# Fitting an antibody to an acid-rimmed helical face

The target was an Hpt domain-containing protein from the bacterium *Jannaschia*. The binder was an antibody Fv, a heavy-chain and a light-chain variable domain. Structures and outcomes alike were computed, not measured: every effect on binding is a structure prediction model's reasonable guess.

The site was a helical surface of two characters. Greasy side chains offered a patch to bury, but acids crowded around them. A binder therefore had to cover the grease while giving the acids hydrogen bonds or positive charge, and a side chain suited to one neighbor could offend the next. Residues are numbered sequentially along each chain.

Target sequence: MIDTDRLAELESEIGAEDLGFIIAIYLEEADEMLARIDAGLSDEDHARALHFLRSGALNIGLRGVARASAELENSRDVSVPEETARLRTLLEESRVRLGTLLDAA

Starting design: VH: EVHLQQSGPELVKPGASVKMSCKTSGYSFTNSNLHWMKQSHGKSLEWIGGIQAVFDKATYNQKFKVRATLTVGRSSSTAYMDLRSLTSEDSAVYYCVRLSASRGNGFDVWGAGTTVTVSS VL: DIVLTQSPGSLTVSLGQRATISCRASESVEFLGADSLHWYQQKPGQSPKLLIYRVSNLEFGIPARFNGSGSGTDFALTINPVEADDVATYFCQQSKGVRSTFGGGTKLEIK

Predicted structure:
């Protein structure tokens, strides 16, 4: 779900104050990207959207989102509604866990 | 279309407080990252702070930390800045701006500004 | 804080000429693998407008005569050719992390 070692590394680089803010920025962009996938994208733009989701998730330690995005980049054997529902569930679970971790720190 | 609607101009006396608003439209407020900038007449921009609506968490420039408070009203999709203990040095235009991660944390949407004048 | 030093403070050029504005950072502005240095245009009486993000990427609707360049701590905005509509003050801004700083600004005028 969450790569806590990556979060600790990122915190040491940018500080605890900035960590929560950068995560919130990714969550906003991810929601917008999922809305674009739902609205319909060319195959090329769809792949770029999944790449964005994976790359950002790796950078901030959202291991579950990164793994799901990578799987979908390689093979989209499910419908768009199933794809975005899966990613939204992972993003929401990640948001809740991150809120708890950021408060405890 | 994304729009940031800022509250109107303020004329106040030294020592007073002002609370200015920034109402958002054209995008989801839930995960919004909104920042506030100060620009004194003829000068550059100063970052005051930013607020992440999703966590209701603000980050401040240390220069403003004691006197500024950033908040959000989720039901109204509005961000607020309360600036206290005003002096003539606080006379400026205050901008509400949206931070964009896809633009490398650049500020892609700006409000029209709220002019604050602190009478001597 | 990362200090951004712009030069010149003001610049007067003829229509059709090239204008170059320098921005030097006191330390690296690299964040998550890219230089987080941006350029804004502010016309008199208006809010700033994003021109270029992450050094060299044009924002939607910005003419190709605006060009950003640089790396490390040295960055530049080039306007070529300069047109009458370009009379404004230009700011660089860094966003390494959440804390932003701005350059002092460069006022562009047409003679």
């Amino acid at each position: 779900m969450i790569d806590t070692d990556r979060l600790a590394e990122l915190e040491s680089e940018i500080g605890a104050e900035d960590l929560g803010f950068i995560i919130a920025i990714y969550l906003e962009e991810a929601d917008e990207m999922l809305a674009r996938i739902d609205a319909g994208l060319s195959d090329e733009d769809h792949a770029r959207a999944l790449h964005f989701l994976r790359s950002g998730a790796l950078n901030i330690g959202l291991r579950g989102v990164a793994r799901a995005s990578a799987e979908l980049e390689n093979s989209r054997d499910v419908s768009v509604p199933e794809e975005t529902a899966r990613l939204r569930t992972l993003l929401e679970e990640s948001r809740v866990r991150l809120g708890t971790l950021l408060d405890a720190a | 279309e994304v729009h940031l609607q800022q509250s109107g101009p303020e004329l106040v006396k030294p020592g007073a407080s002002v609370k200015m608003s920034c109402k958002t439209s054209g995008y989801s407020f839930t995960n919004s990252n909104l920042h506030w900038m100060k620009q004194s007449h003829g000068k550059s921009l100063e970052w005051i702070g930013g607020i992440q609506a999703v966590f209701d968490k603000a980050t401040y420039n240390q220069k403003f930390k004691v006197r500024a408070t950033l908040t959000v009203g989720r039901s109204s999709s509005t961000a607020y800045m309360d600036l206290r203990s005003l002096t003539s040095e606080d006379s400026a235009v205050y901008y509400c701006v949206r931070l964009s991660a896809s633009r490398g944390n650049g500020f892609d949407v700006w409000g029209a500004g709220t002019t604050v004048t602190v009478s001597s | 804080d990362i200090v951004l030093t712009q030069s010149p403070g003001s610049l007067t050029v003829s229509l059709g000429q090239r204008a170059t504005i320098s921005c030097r950072a006191s330390e690296s502005v690299e964040f998550l693998g890219a230089d987080s240095l941006h350029w804004y245009q502010q016309k008199p009486g208006q809010s700033p407008k994003l021109l270029i993000y992450r050094v060299s990427n044009l924002e939607f609707g910005i003419p190709a005569r605006f060009n950003g360049s640089g790396s490390g701590t040295d960055f530049a905005l080039t306007i070529n050719p300069v047109e009458a509509d370009d009379v404004a003050t230009y700011f660089c801004q860094q966003s390494k992390g959440v804390r932003s700083t701005f350059g002092g600004g460069t006022k562009l005028e047409i003679k």

On the target, F21, I22, A24 and I25 supplied much of the grease, and E17, D18, E28, E29, D31 and E32 the acid. Each variant below carried one swap and was compared with the incumbent, the best design so far.

## Heavy-chain L99A

Heavy-chain L99, in CDR-H3, rested against target I25. The swap cut its side chain down to a single methyl. Computed binding was essentially unchanged, and the incumbent stayed. A99 had only a marginal approach to target E28, so the lost grease was probably not contributing much here.

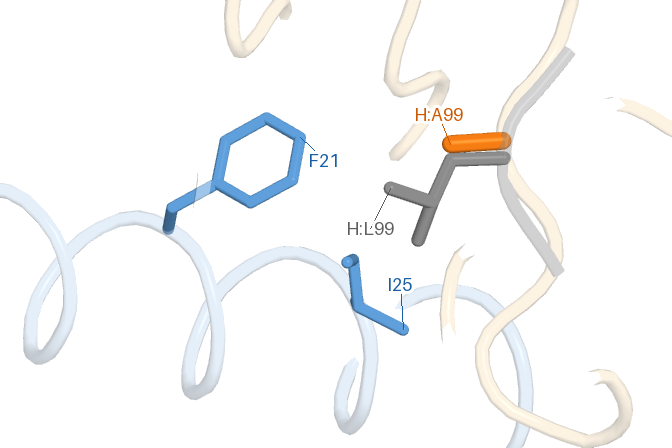
Heavy-chain L99A near target F21 and I25, with the old side chain in gray, the new one in orange and the target's residues in blue. The close-ups each come from a single predicted structure, whose polar contacts are dashed; the discussion ignores those that don't recur across predictions.

## Heavy-chain S102L

Nearby in CDR-H3, the backbone of heavy-chain S102 hydrogen-bonded to target E29. The swap put a larger, greasy side chain there. The variant was expected to be a weaker binder, and the incumbent stayed. The model gave no trustworthy placement, so new contacts can't be read; leucine's bulk beside an acid may have been the trouble.

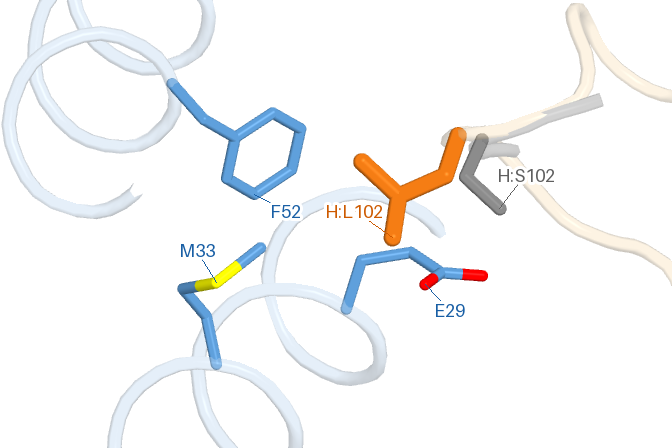
Heavy-chain S102L near target E29, M33 and F52.

## Heavy-chain N33D

Heavy-chain N33, in CDR-H1, lay against target F21. Aspartate is nearly the same size as asparagine but carries a negative charge. Computed binding went down by a wide margin, and the swap was dropped. The predicted placement was too uncertain to interpret, though adding negative charge to a site already rich in acids is a likely reason.

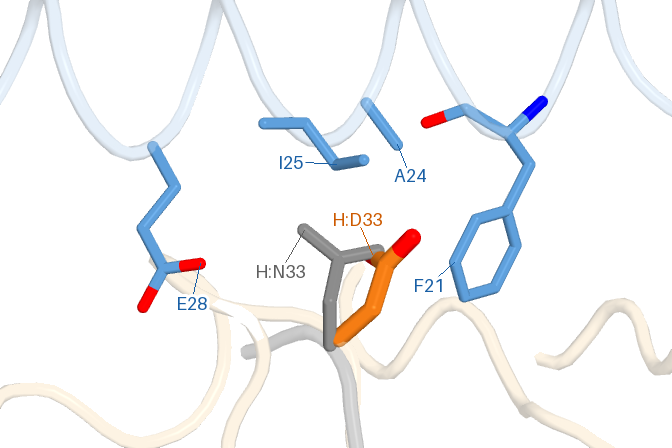
Heavy-chain N33D, laid onto the earlier design's pose, near target F21, A24, I25 and E28.

## Light-chain G97N

Light-chain G97, in CDR-L3, sat at the edge of contact with target D18. The swap gave this bare position a polar side chain. The variant was expected to be a much weaker binder, and the incumbent stayed. Again the model settled on no reliable pose. Any side chain needs room that glycine does not, which may be why, but the contacts cannot confirm it.

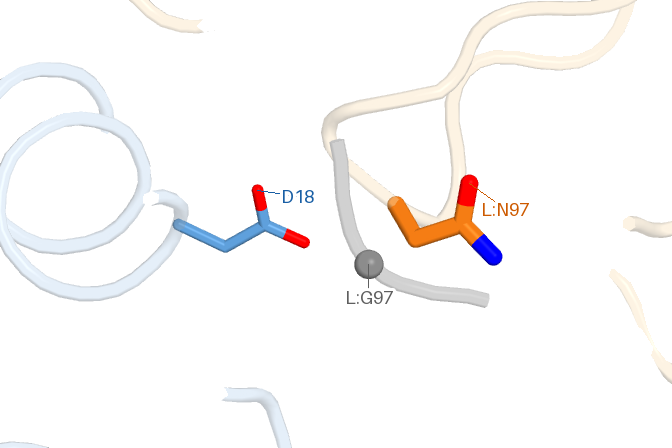
Light-chain G97N near target D18.

## Heavy-chain N105Y

Heavy-chain N105, late in CDR-H3, only grazed target I25. The swap replaced a small polar side chain with a large aromatic one bearing a hydroxyl. Computed binding went up sharply, and Y105 was carried forward in a new incumbent.

Y105 packed against target I22 and I25, and its side chain hydrogen-bonded to the backbone of I22. Elsewhere, heavy-chain S100 gained a hydrogen bond to E29, and A101 moved from packing on E29 to packing on Y26 and F52. Tyrosine probably suited the spot because it could cover grease and still satisfy a polar partner.

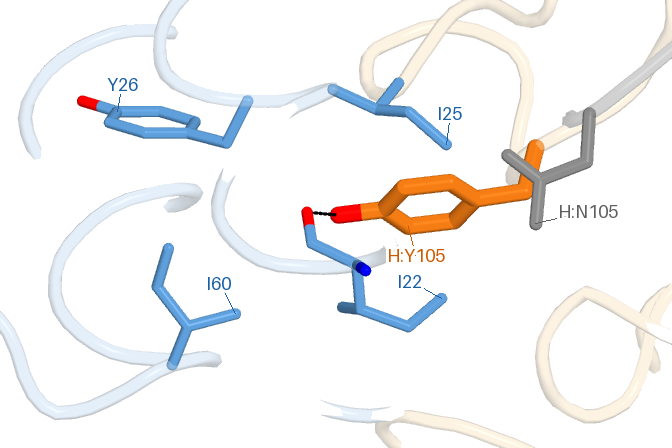
Heavy-chain N105Y near target I22, I25, Y26 and I60.

## Light-chain F31Y

In the new incumbent, light-chain F31, in CDR-L1, packed on target E13, I14 and I22. The swap added just a hydroxyl to the ring. The variant was nonetheless expected to be a far weaker binder, and F31 stayed.

The pose shifted. Y31 kept only I22, and heavy-chain A101 lost its packing on Y26 and F52. A polar hydroxyl may have been unwelcome in this largely greasy contact.

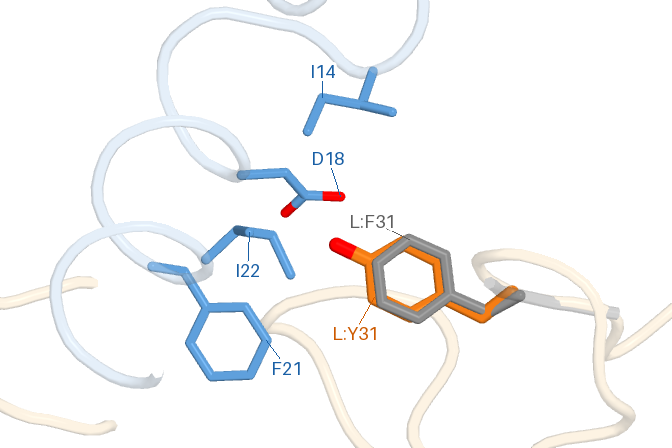
Light-chain F31Y, with the old binder laid onto the new pose, near target I14, D18, F21 and I22.

## Light-chain V98I

Light-chain V98, in CDR-L3, packed on target D18, F21 and I22. The swap lengthened a greasy side chain by one carbon. Computed binding went up, and I98 joined Y105 in the next incumbent.

I98 touched the same three residues, while heavy-chain F55 lost its packing on L102. The contact list does not explain the gain; a little more buried grease is a plausible reason.

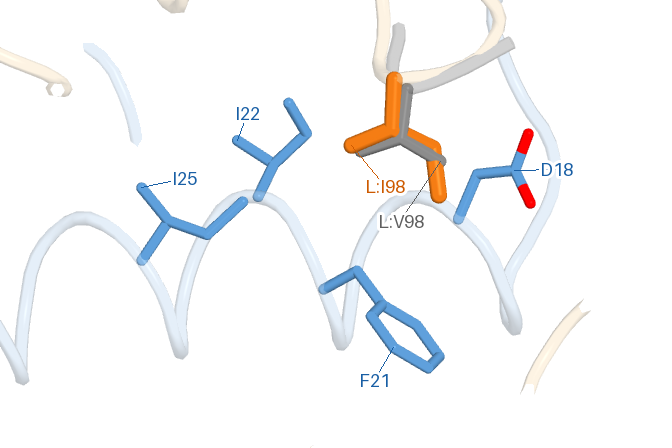
Light-chain V98I near target D18, F21, I22 and I25.

## Heavy-chain G50L

Heavy-chain G50, at the start of CDR-H2, came only marginally near target F21. The swap introduced a large greasy side chain. Computed binding went down heavily, and G50 stayed.

L50 did pack on F21, but the pose shifted: heavy-chain Q52 lost F21, and T59 lost both its hydrogen bond to E17 and its packing there. The new bulk probably displaced its neighbors.

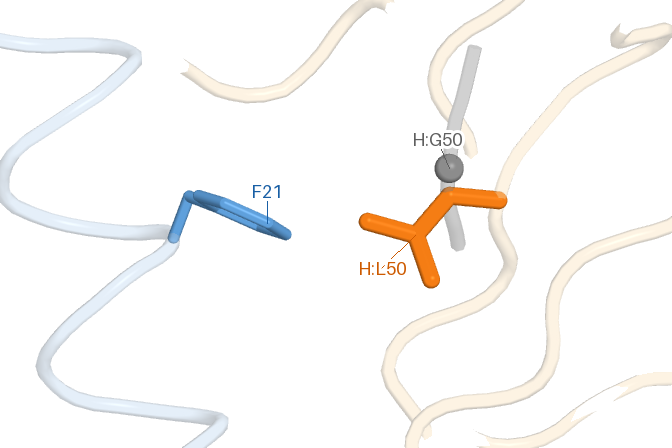
Heavy-chain G50L near target F21.

## Heavy-chain S32W

Heavy-chain S32, in CDR-H1, skirted target E28. The swap exchanged a small polar side chain for the largest aromatic one. The variant was expected to be a much weaker binder, and the incumbent stayed.

Yet W32 packed on I25, E28 and E29 and hydrogen-bonded to E28. The whole pose was different, so these contacts came with a changed interface; tryptophan was probably too big for the original arrangement.

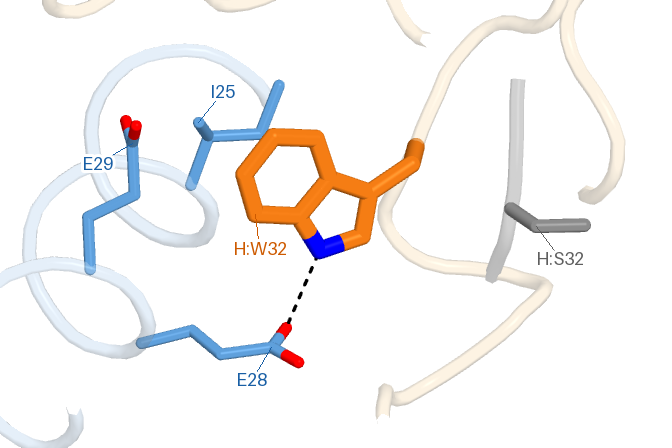
Heavy-chain S32W, with the old binder laid onto the new pose, near target I25, E28 and E29.

## Heavy-chain Y27H

Heavy-chain Y27, also in CDR-H1, lay at the fringe of target E28 and E32. The swap put a smaller, sometimes positively charged ring beside those acids. Computed binding held level, and the incumbent stayed.

H27 packed on E32, and heavy-chain V54 and F55 gained contacts with A24, R95 and I23. None of this translated into a predicted gain, and the contacts do not say why.

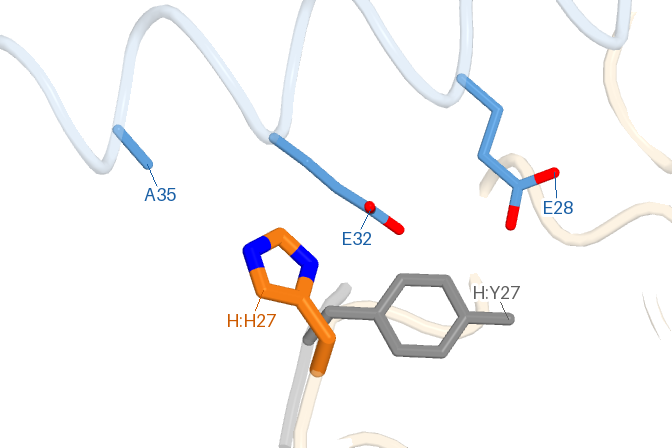
Heavy-chain Y27H near target E28, E32 and A35.

## Heavy-chain G50I

This variant returned to heavy-chain G50, still only marginally near target F21, with a branched greasy side chain in place of leucine. It was expected to be a weaker binder, though the drop was smaller than leucine's, and glycine stayed.

I50 packed on F21, while Q52 again lost F21 and T59 again lost E17. New heavy-chain N31 packing on L27, E28 and D31 did not compensate. Crowding fits both swaps.

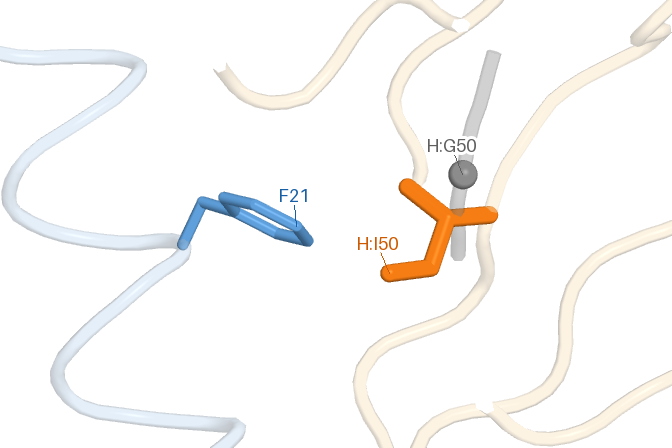
Heavy-chain G50I near target F21.

## Light-chain I98N

Light-chain I98, carried forward earlier, packed on target D18, F21 and I22. The swap made this position polar. Computed binding fell steeply, and I98 stayed.

N98 packed only on F21, although its backbone hydrogen-bonded to D18. The pose shifted, and heavy-chain T59 lost its hydrogen bond to E17. Asparagine is probably a poor substitute where a side chain must cover grease.

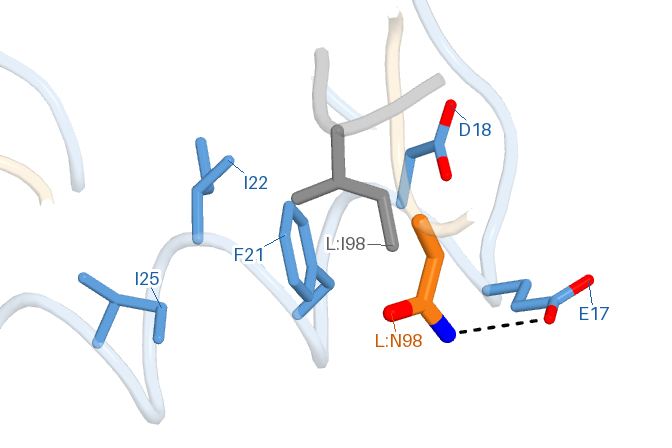
Light-chain I98N near target E17, D18, F21, I22 and I25.

## Heavy-chain K57P

Heavy-chain K57, in CDR-H2, hovered near target F21 without a substantial contact. The swap removed a positive charge and introduced a rigid residue. The variant was expected to be a far weaker binder, and K57 stayed.

P57 had no steady target contact, and heavy-chain N31 lost its hydrogen bond to D31. Proline's restriction of the loop is a likely cause, though the lost charge cannot be ruled out.

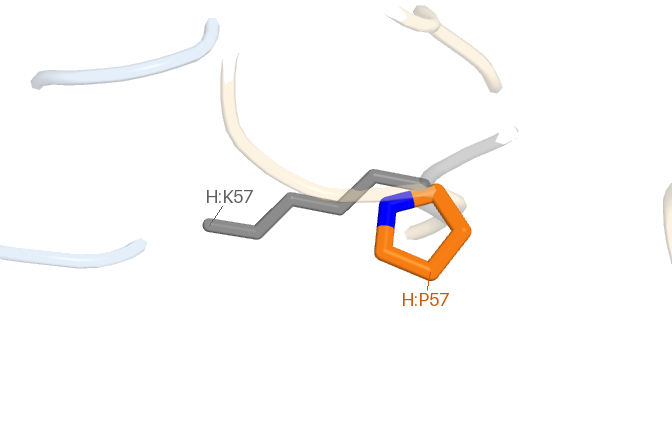
Heavy-chain K57P, with no target residue close enough to be drawn.

## Heavy-chain A58I

Next door, heavy-chain A58 sat at the margin of target E17 and F21. The swap enlarged a small greasy side chain. Computed binding went down, and A58 stayed.

I58 approached the same two residues no more closely. The losses lay in CDR-H1: N31 no longer hydrogen-bonded to D31, and N33 lost its hydrogen bond to the backbone of A24. Extra bulk may have disturbed the fit at a distance.

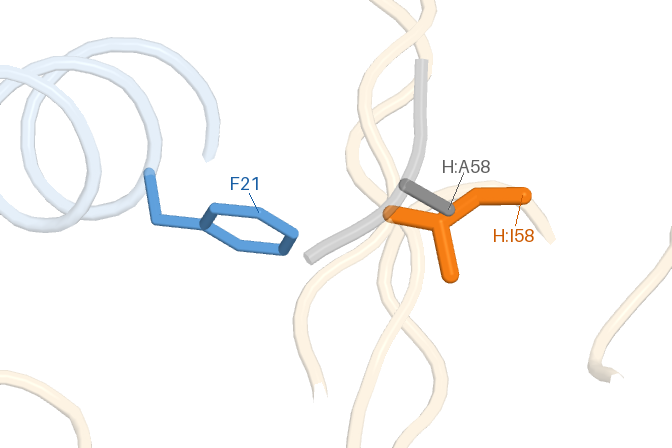
Heavy-chain A58I near target F21.

## Heavy-chain S100L

Heavy-chain S100, in CDR-H3, hydrogen-bonded to target E29. The swap traded its hydroxyl for grease. Computed binding barely moved, and the incumbent stayed. L100 packed on E29 instead, so packing perhaps offset the lost hydrogen bond.

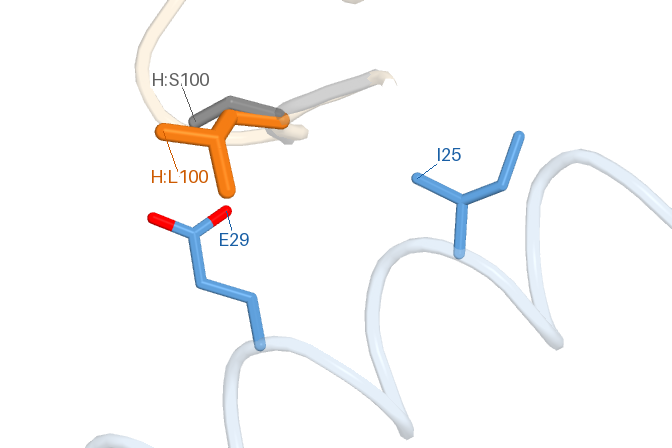
Heavy-chain S100L near target I25 and E29.

## Heavy-chain S102K

In the incumbent, heavy-chain S102 hydrogen-bonded to target E29 through both backbone and side chain, and packed on F52. The swap brought a long, positively charged side chain. The variant was expected to be a much weaker binder, and S102 stayed.

K102 kept the backbone hydrogen bond, but the pose shifted and its charge lay close to target R36. Repulsion between like charges probably hurt, despite the acid nearby.

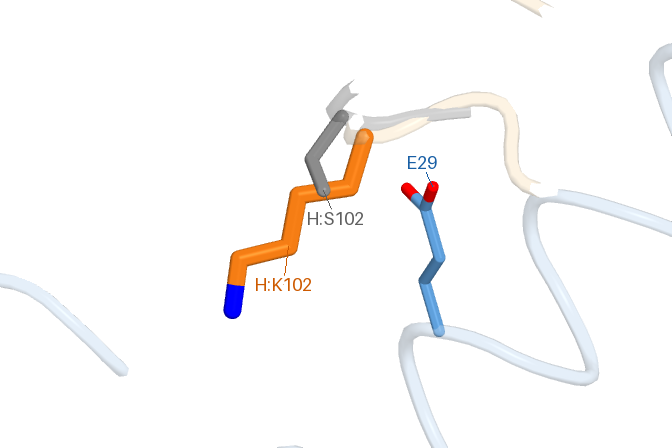
Heavy-chain S102K, with the old binder laid onto the new pose, near target E29.

## The final design

The overall best carried two swaps, heavy-chain N105Y and light-chain V98I, and its computed binding was far stronger than the starting design's.

Final design: VH: EVHLQQSGPELVKPGASVKMSCKTSGYSFTNSNLHWMKQSHGKSLEWIGGIQAVFDKATYNQKFKVRATLTVGRSSSTAYMDLRSLTSEDSAVYYCVRLSASRGYGFDVWGAGTTVTVSS VL: DIVLTQSPGSLTVSLGQRATISCRASESVEFLGADSLHWYQQKPGQSPKLLIYRVSNLEFGIPARFNGSGSGTDFALTINPVEADDVATYFCQQSKGIRSTFGGGTKLEIK

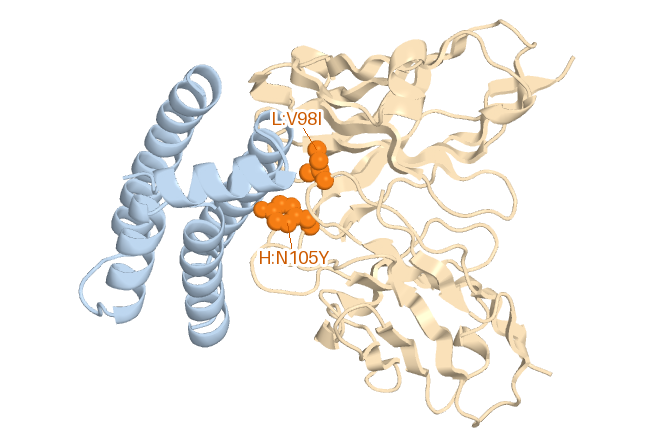
The whole final complex, with the target in pale blue, the binder in pale orange and the side chains that differ from the start as orange spheres.

## What this target wants from a binder

The predictions favor grease at the center. Heavy-chain position 105 is best served by a large aromatic that can also hydrogen-bond, as tyrosine does at I22 and I25. Light-chain 98 needs an aliphatic side chain against F21 and I22: isoleucine was favored over valine, and asparagine fared badly. Light-chain 31 favors phenylalanine over tyrosine.

Around that center, the predictions favor small polar or positively charged partners for the acids. In the final model, heavy-chain N31 pairs with D31, N33 with E28, T59 with E17, and S102 with E29, while heavy-chain R98 and light-chain R99 form salt bridges with E32 and D18. Of these, only N33 and S102 were tested by swaps: aspartate at 33, and leucine or lysine at 102, all lowered computed binding.

What to avoid is mostly bulk where the fit is close: at heavy-chain 50, 32 and 58, and perhaps at light-chain 97. Proline at heavy-chain 57 is also disfavored, for reasons less certain. Heavy-chain 27, 99 and 100 look more forgiving, at least to the single swap tried at each. Above all, a new contact is not a gain in itself: W32, L50 and I50 all added contacts, yet were predicted to bind more weakly.